# Editing an antibody Fv against the Bdf2 bromodomain

The target is the bromodomain of Bromodomain-containing factor 2 (Bdf2) from Saccharomyces cerevisiae.

Target sequence: EAEELPPHQSKYLLSSIKATKRLKDARPFLKPVDPIALNIPHYFNYVQTPMDLSLIETKLQGNVYHSVEQVTSDFKTMVDNCLNFNGPESSISSMAKRIQKYFEKKLSAM

Starting Fv, numbered sequentially along each chain: VH: QITLKESGPTLVKPTQTLTLTCTFSGFSLSVPGFEASWIRQPPGKALEWLASIYANDEKLYNPSLKSRLTVTKDTSKNQVVLTMTNMDPVDTATYYCARSFEGGTDYWGQGTLVTVSS VL: DIQMTQSPSSLSTSVGDRVTITCRASQDISNYLAWYQQKPGKAPKLLIYDASTLQSGVASRFSGSGSGTDFTFTISSLQPEDVATYFCQQLLSFPLTFGQGTKLEIK

All structures and binding outcomes here are computed predictions, not laboratory measurements.

## VH Y54A

Problem: Can alanine stand in for this CDR-H2 tyrosine?

Solution: VH Y54A ranks worse than the starting baseline. VH Tyr54 hydrogen-bonds to the backbone of target Lys24 and lies against target Arg27. Alanine has neither hydroxyl nor ring, which may be why the design has no reliable pose.

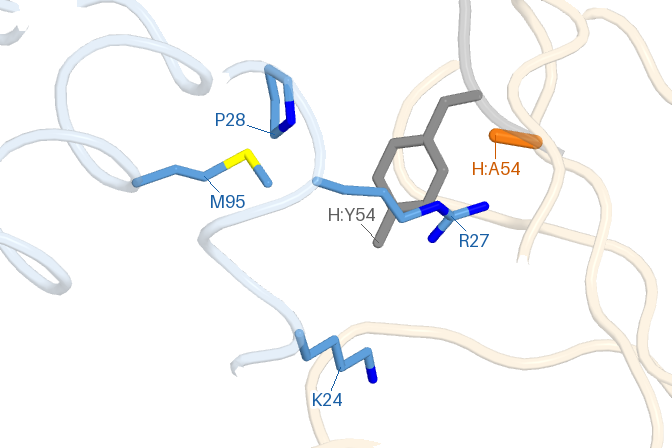
VH Y54A, old side chain gray and new orange, with target Lys24, Arg27, Pro28 and Met95 in blue. Throughout, dashed lines are the polar contacts of just the one model drawn; only those that persist from model to model count as bonds in the text.

## VH V31N + VH F101Y

Problem: What do more polar side chains in CDR-H1 and CDR-H3 do?

Solution: Predicted binding is reduced with VH V31N + VH F101Y. In the baseline, VH Val31 has no lasting contact, and the VH Phe101 backbone hydrogen-bonds to target Lys24. The new pose is uncertain, and neither edit can be singled out.

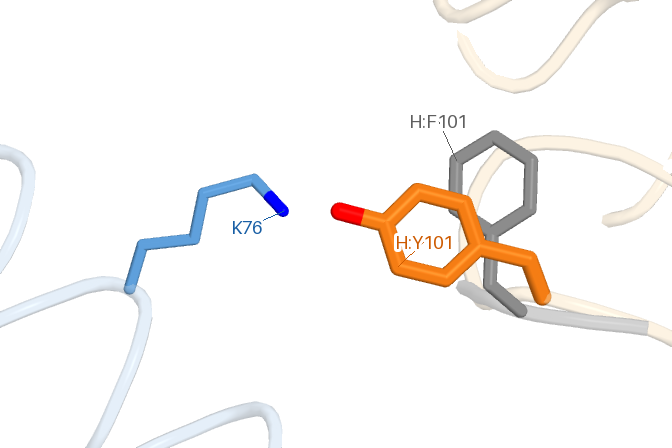
VH F101Y and target Lys76, with the old binder overlaid on the new pose.

## VL L92D

Problem: How does an acid fare in place of this CDR-L3 leucine?

Solution: VL L92D ranks worse. VL Leu92 rests on target Leu23 and shares a backbone-to-backbone hydrogen bond with target Lys24. The variant has no dependable pose, perhaps because a charge suits that hydrophobic neighbour poorly.

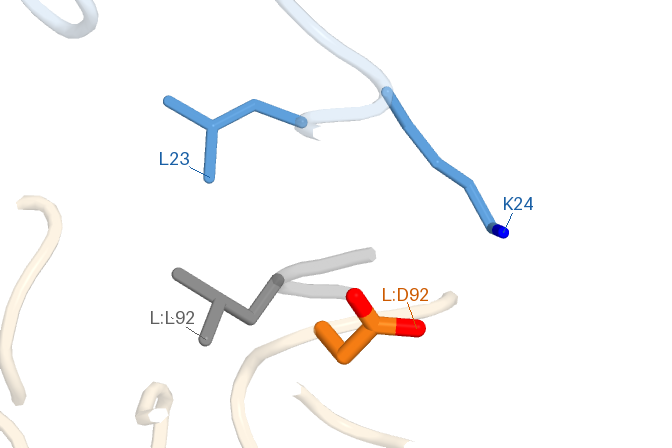
VL L92D beside target Leu23 and Lys24.

## VH F101Y + VL S30D

Problem: What if the CDR-H3 tyrosine is paired with an acid in CDR-L1?

Solution: VH F101Y + VL S30D ranks better and becomes the baseline. VL Ser30 has no stable contact, whereas Asp30 forms a salt bridge with target Lys105. VH residue 101 trades its backbone bond to target Lys24 for packing against target Ser91.

Meanwhile, VH Glu58 loses its salt bridge to target Lys31, and VH Glu102 its hydrogen bonds to target Ser91 and Ser94. The new contacts may outweigh these losses, but this design cannot divide the credit.

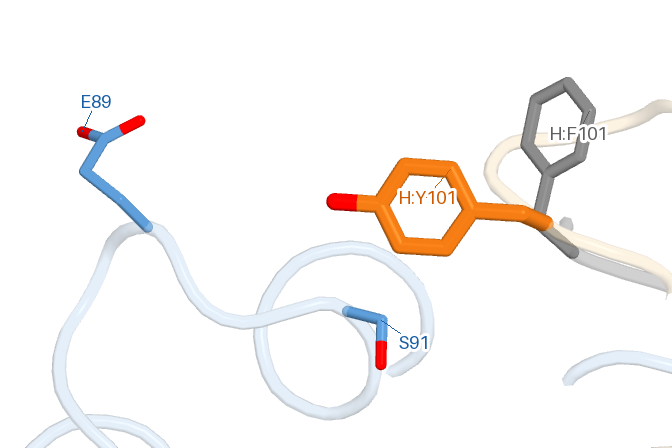
VH F101Y near target Glu89 and Ser91.

## VL L91Y

Problem: Does an aromatic ring suit this CDR-L3 position?

Solution: Predicted binding is sharply reduced by VL L91Y. VL Leu91 is one of several side chains surrounding target Lys24. The bulkier tyrosine may crowd that site, though there is no trustworthy pose to confirm it.

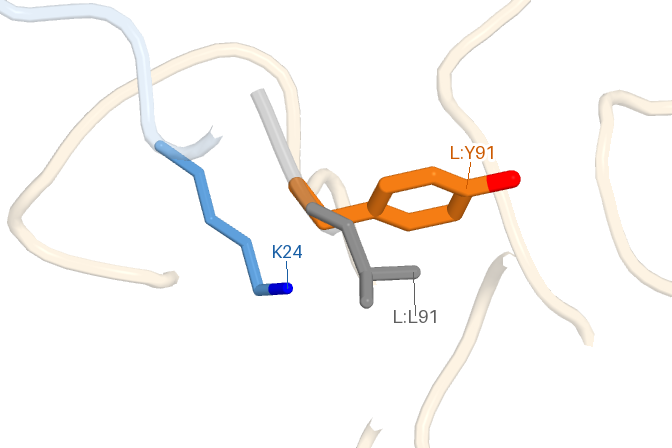
VL L91Y beside target Lys24.

## VH P32M + VH S100E

Problem: What comes of longer side chains in CDR-H1 and CDR-H3?

Solution: VH P32M + VH S100E ranks about the same, so the baseline stays. VH Pro32 touches target Ile92 and bonds through its backbone to target Ser91. Methionine drops that bond but reaches target Ile40 and Phe85 as well as Ile92. VH Glu100 presses on target Lys24, which serine only grazes, while VL Leu91 loses contact with it. Gains and losses may cancel.

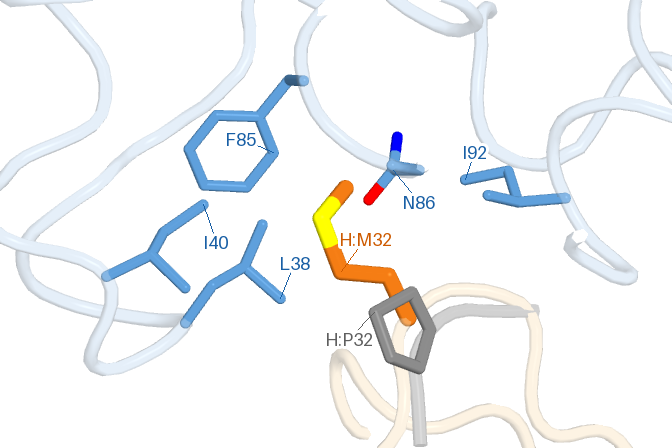
VH P32M among target Leu38, Ile40, Phe85, Asn86 and Ile92.

## VH L60G

Problem: What happens when this CDR-H2 side chain is removed?

Solution: Predicted binding is essentially unchanged by VH L60G, and the baseline stands. VH Leu60 leans on target Arg27, which glycine scarcely reaches. VH Glu35, Tyr54 and Glu58 gain packing, while salt bridges to target Arg27, Arg98 and Lys105 disappear. The leucine seems dispensable.

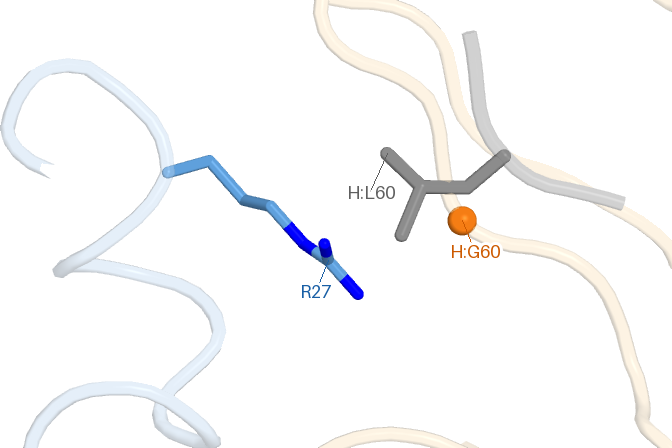
VH L60G near target Arg27.

## VL L92K

Problem: How does a positive charge fare at VL position 92?

Solution: VL L92K ranks worse. Lysine keeps the contact with target Leu23 and the backbone bond to target Lys24, and adds target Tyr102, so the contacts do not explain the drop. Since both charges fare worse, the site probably prefers a nonpolar side chain.

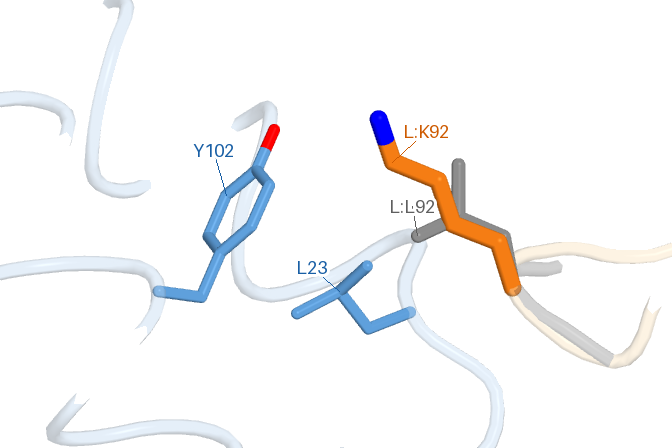
VL L92K with target Leu23 and Tyr102.

## VL Y32I + VL L92K

Problem: What if that lysine comes with an isoleucine in CDR-L1?

Solution: VL Y32I + VL L92K ranks far worse. In the baseline, VL Tyr32 lies against target Arg98 and hydrogen-bonds to its backbone, while VL Leu92 meets target Leu23. The variant cannot be placed reliably. The drop exceeds that of VL L92K alone, suggesting an added cost from losing the ring and hydroxyl.

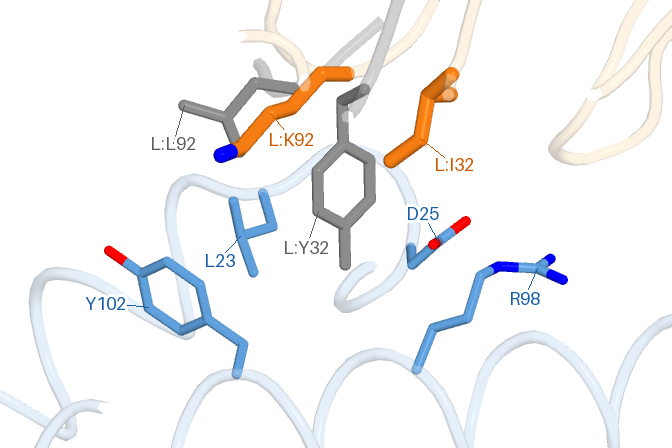
VL Y32I + VL L92K with target Leu23, Asp25, Arg98 and Tyr102.

## VH L60Q

Problem: Can a polar amide replace VH Leu60?

Solution: With VH L60Q, predicted binding is greatly reduced. The pose becomes uncertain, yet losing leucine's contact with target Arg27 cannot be the whole reason, because glycine is tolerated. The contacts leave this result unexplained.

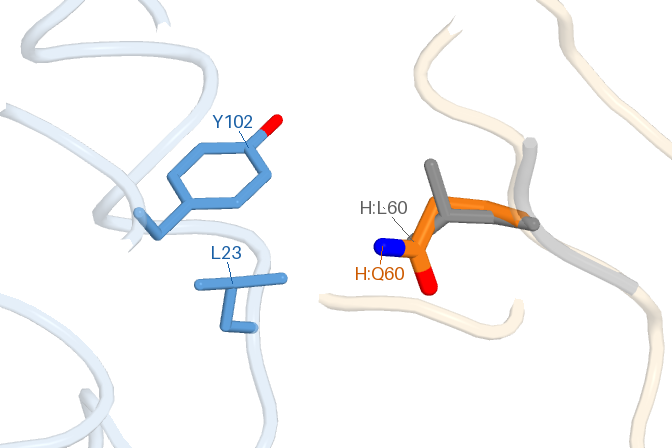
VH L60Q with target Leu23 and Tyr102, the old binder overlaid on the new pose.

## VH N56W + VL Y32D

Problem: What follows from adding a ring to CDR-H2 and swapping one for an acid in CDR-L1?

Solution: VH N56W + VL Y32D ranks about level and is not kept. VH Asn56 only brushes target Leu38, whereas tryptophan lies on target Arg27 and Pro28. VL Asp32 replaces tyrosine's contacts with target Arg98 by a salt bridge. Possibly offsetting this, VH Leu60 and VL Phe94 let go of target Arg27, and VL Leu91 of target Lys24.

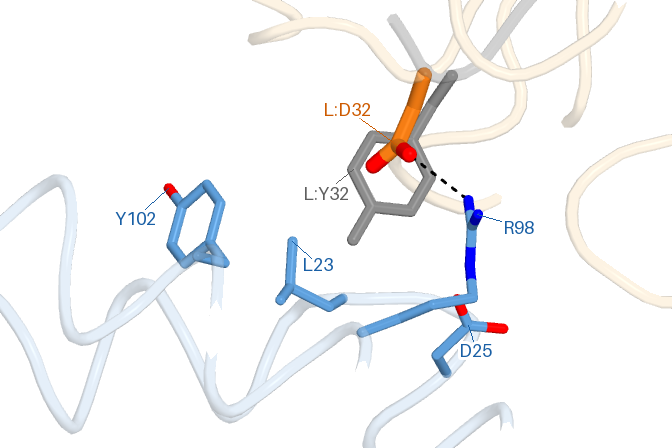
VL Y32D with target Leu23, Asp25, Arg98 and Tyr102.

## VH G103S

Problem: What does a small polar side chain do at this CDR-H3 glycine?

Solution: VH G103S ranks worse. Serine hydrogen-bonds to target Arg98, which glycine hardly touches, but that arginine loses its contacts with VL Tyr32 and its salt bridge with VL Asp50. The new bond appears to displace more valuable ones.

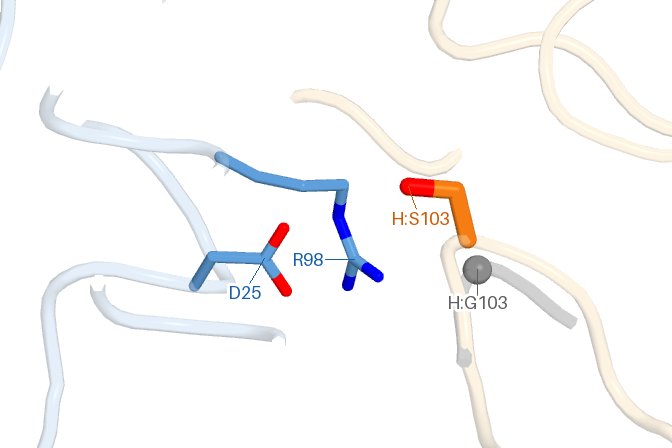
VH G103S near target Asp25 and Arg98.

## VL D30S

Problem: What if VL position 30 returns to serine while VH Tyr101 stays?

Solution: Predicted binding is much reduced by VL D30S. The carboxylate that pairs with target Lys105 is gone, and no dependable pose emerges. VL Asp30 therefore seems important to this baseline, though perhaps not just for its salt bridge, which the VH L60G design loses at no evident cost.

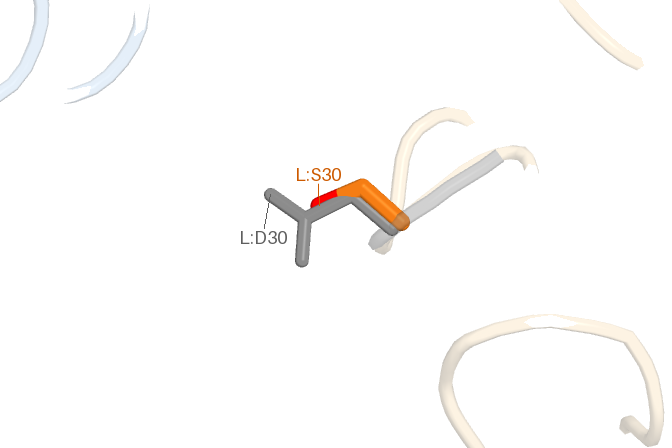
VL D30S, the old binder overlaid on the new pose, with no target residue near enough to draw.

## VH P32S + VH E58R

Problem: How does a more flexible CDR-H1 residue combine with a charge reversal in CDR-H2?

Solution: VH P32S + VH E58R ranks far worse. In the baseline, VH Pro32 meets target Ser91 and Ile92, and VH Glu58 forms a salt bridge with target Arg27. Charge repulsion or a looser loop could be responsible, but the pose is unreliable and the edits are not tested separately.

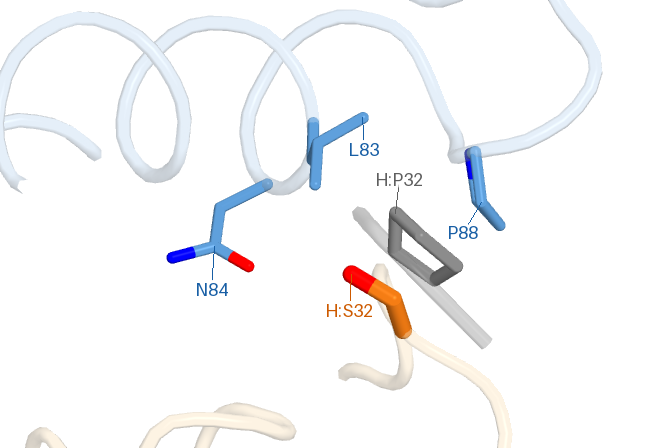
VH P32S with target Leu83, Asn84 and Pro88, the old binder overlaid on the new pose.

## VH E35Y + VH S100M

Problem: Do larger, less polar residues suit these CDR-H1 and CDR-H3 positions?

Solution: VH E35Y + VH S100M strongly reduces predicted binding. VH Glu35 forms a salt bridge with target Lys24, and VH Ser100 sits just within reach of it. No reliable pose remains. The pair may strand the lysine's charge, crowd it, or both.

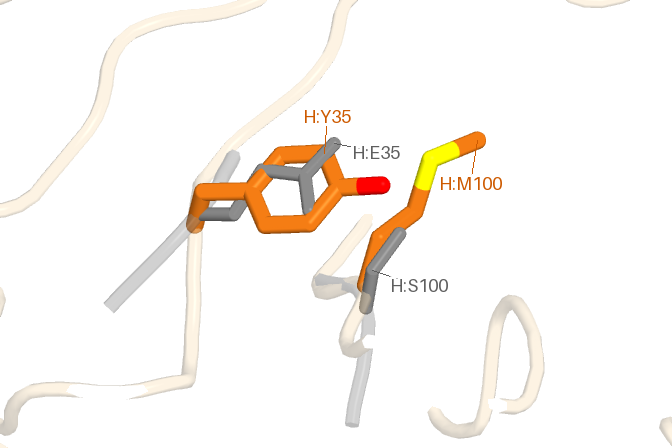
VH E35Y + VH S100M, the old binder overlaid on the new pose, with no target residue near enough to draw.

## VH G33A + VH L60G

Problem: What if CDR-H1 gains a methyl group as VH Leu60 loses its side chain?

Solution: Predicted binding is improved, and VH G33A + VH L60G becomes the baseline. VH Ala33 settles against target Ser91 and Ile92, which glycine only skims, while VH Gly60 largely releases target Arg27. VH Asn56 now hydrogen-bonds to that arginine's backbone, and VH Glu35 and Tyr54 gain packing, though VL Asp30 loses its salt bridge. As VH L60G alone is neutral, the alanine probably supplies the gain, perhaps by filling a small gap.

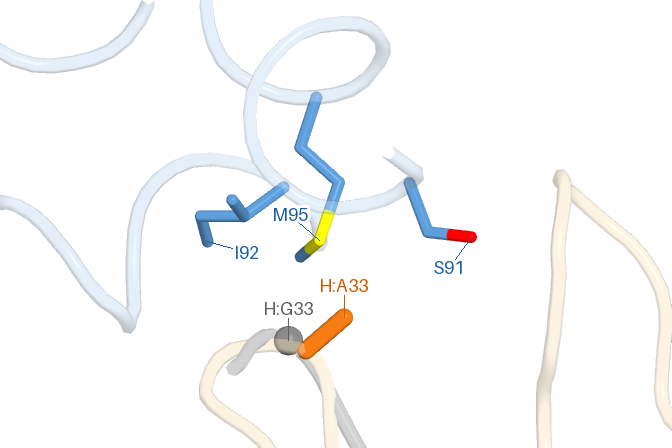
VH G33A with target Ser91, Ile92 and Met95.

## VL S93L

Problem: How does a hydrophobic side chain fare at this CDR-L3 serine?

Solution: VL S93L ranks better and is carried forward. VL Ser93 makes only glancing contact with target Arg22, Leu23 and Lys24. Leucine packs against the first two, plausibly extending the nonpolar patch beside VL Leu92.

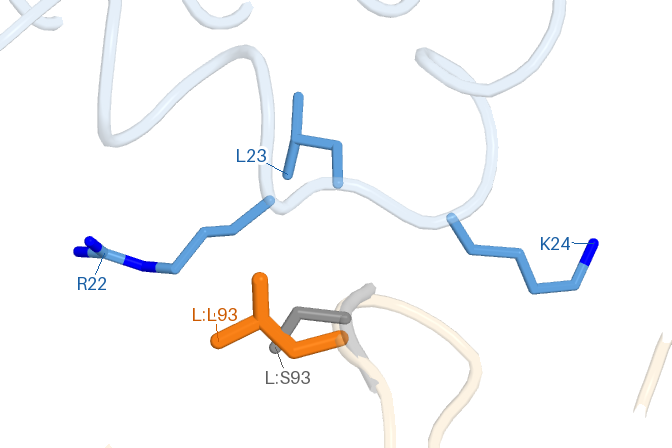
VL S93L with target Arg22, Leu23 and Lys24.

## VH G33A + VH L60G + VH F101Y + VL S30D + VL S93L

The best design overall carries these edits. It ranks far better than the start, and its interface is predicted with moderate confidence.

Final sequence: VH: QITLKESGPTLVKPTQTLTLTCTFSGFSLSVPAFEASWIRQPPGKALEWLASIYANDEKGYNPSLKSRLTVTKDTSKNQVVLTMTNMDPVDTATYYCARSYEGGTDYWGQGTLVTVSS VL: DIQMTQSPSSLSTSVGDRVTITCRASQDIDNYLAWYQQKPGKAPKLLIYDASTLQSGVASRFSGSGSGTDFTFTISSLQPEDVATYFCQQLLLFPLTFGQGTKLEIK

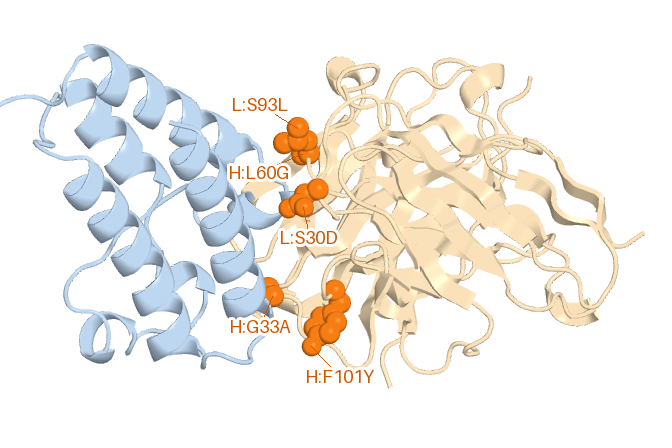
The final complex, target pale blue and binder pale orange, with side chains that differ from the start as orange spheres.

## What this target wants from a binder

The predictions favor an interface centred on target Lys24. It takes an acid at VH 35 for its charge, nonpolar packing from VL Leu91, Phe94 and Leu96, and hydrogen bonds to its backbone from VH Tyr54 and the VL Leu92 main chain. Next door, leucines at VL 92 and 93 cover target Leu23.

Target Arg98 is served by VL Tyr32 and Asp50, and target Ser91 and Ile92 by VH Pro32, Ala33 and Tyr101. The favored designs also keep acids at VH 58, near target Arg27 and Lys31, and at VL 30, although the latter's salt bridge does not persist.

The predictions disfavor either charge at VL 92, tyrosine at VL 91, alanine at VH 54, glutamine at VH 60 and serine at VH 103. Replacing the acids at VH 35 or 58 also looks risky, though that evidence comes only from paired edits. Modest nonpolar additions at lightly touching positions fare well when the contacts around target Lys24 and Arg98 stay intact.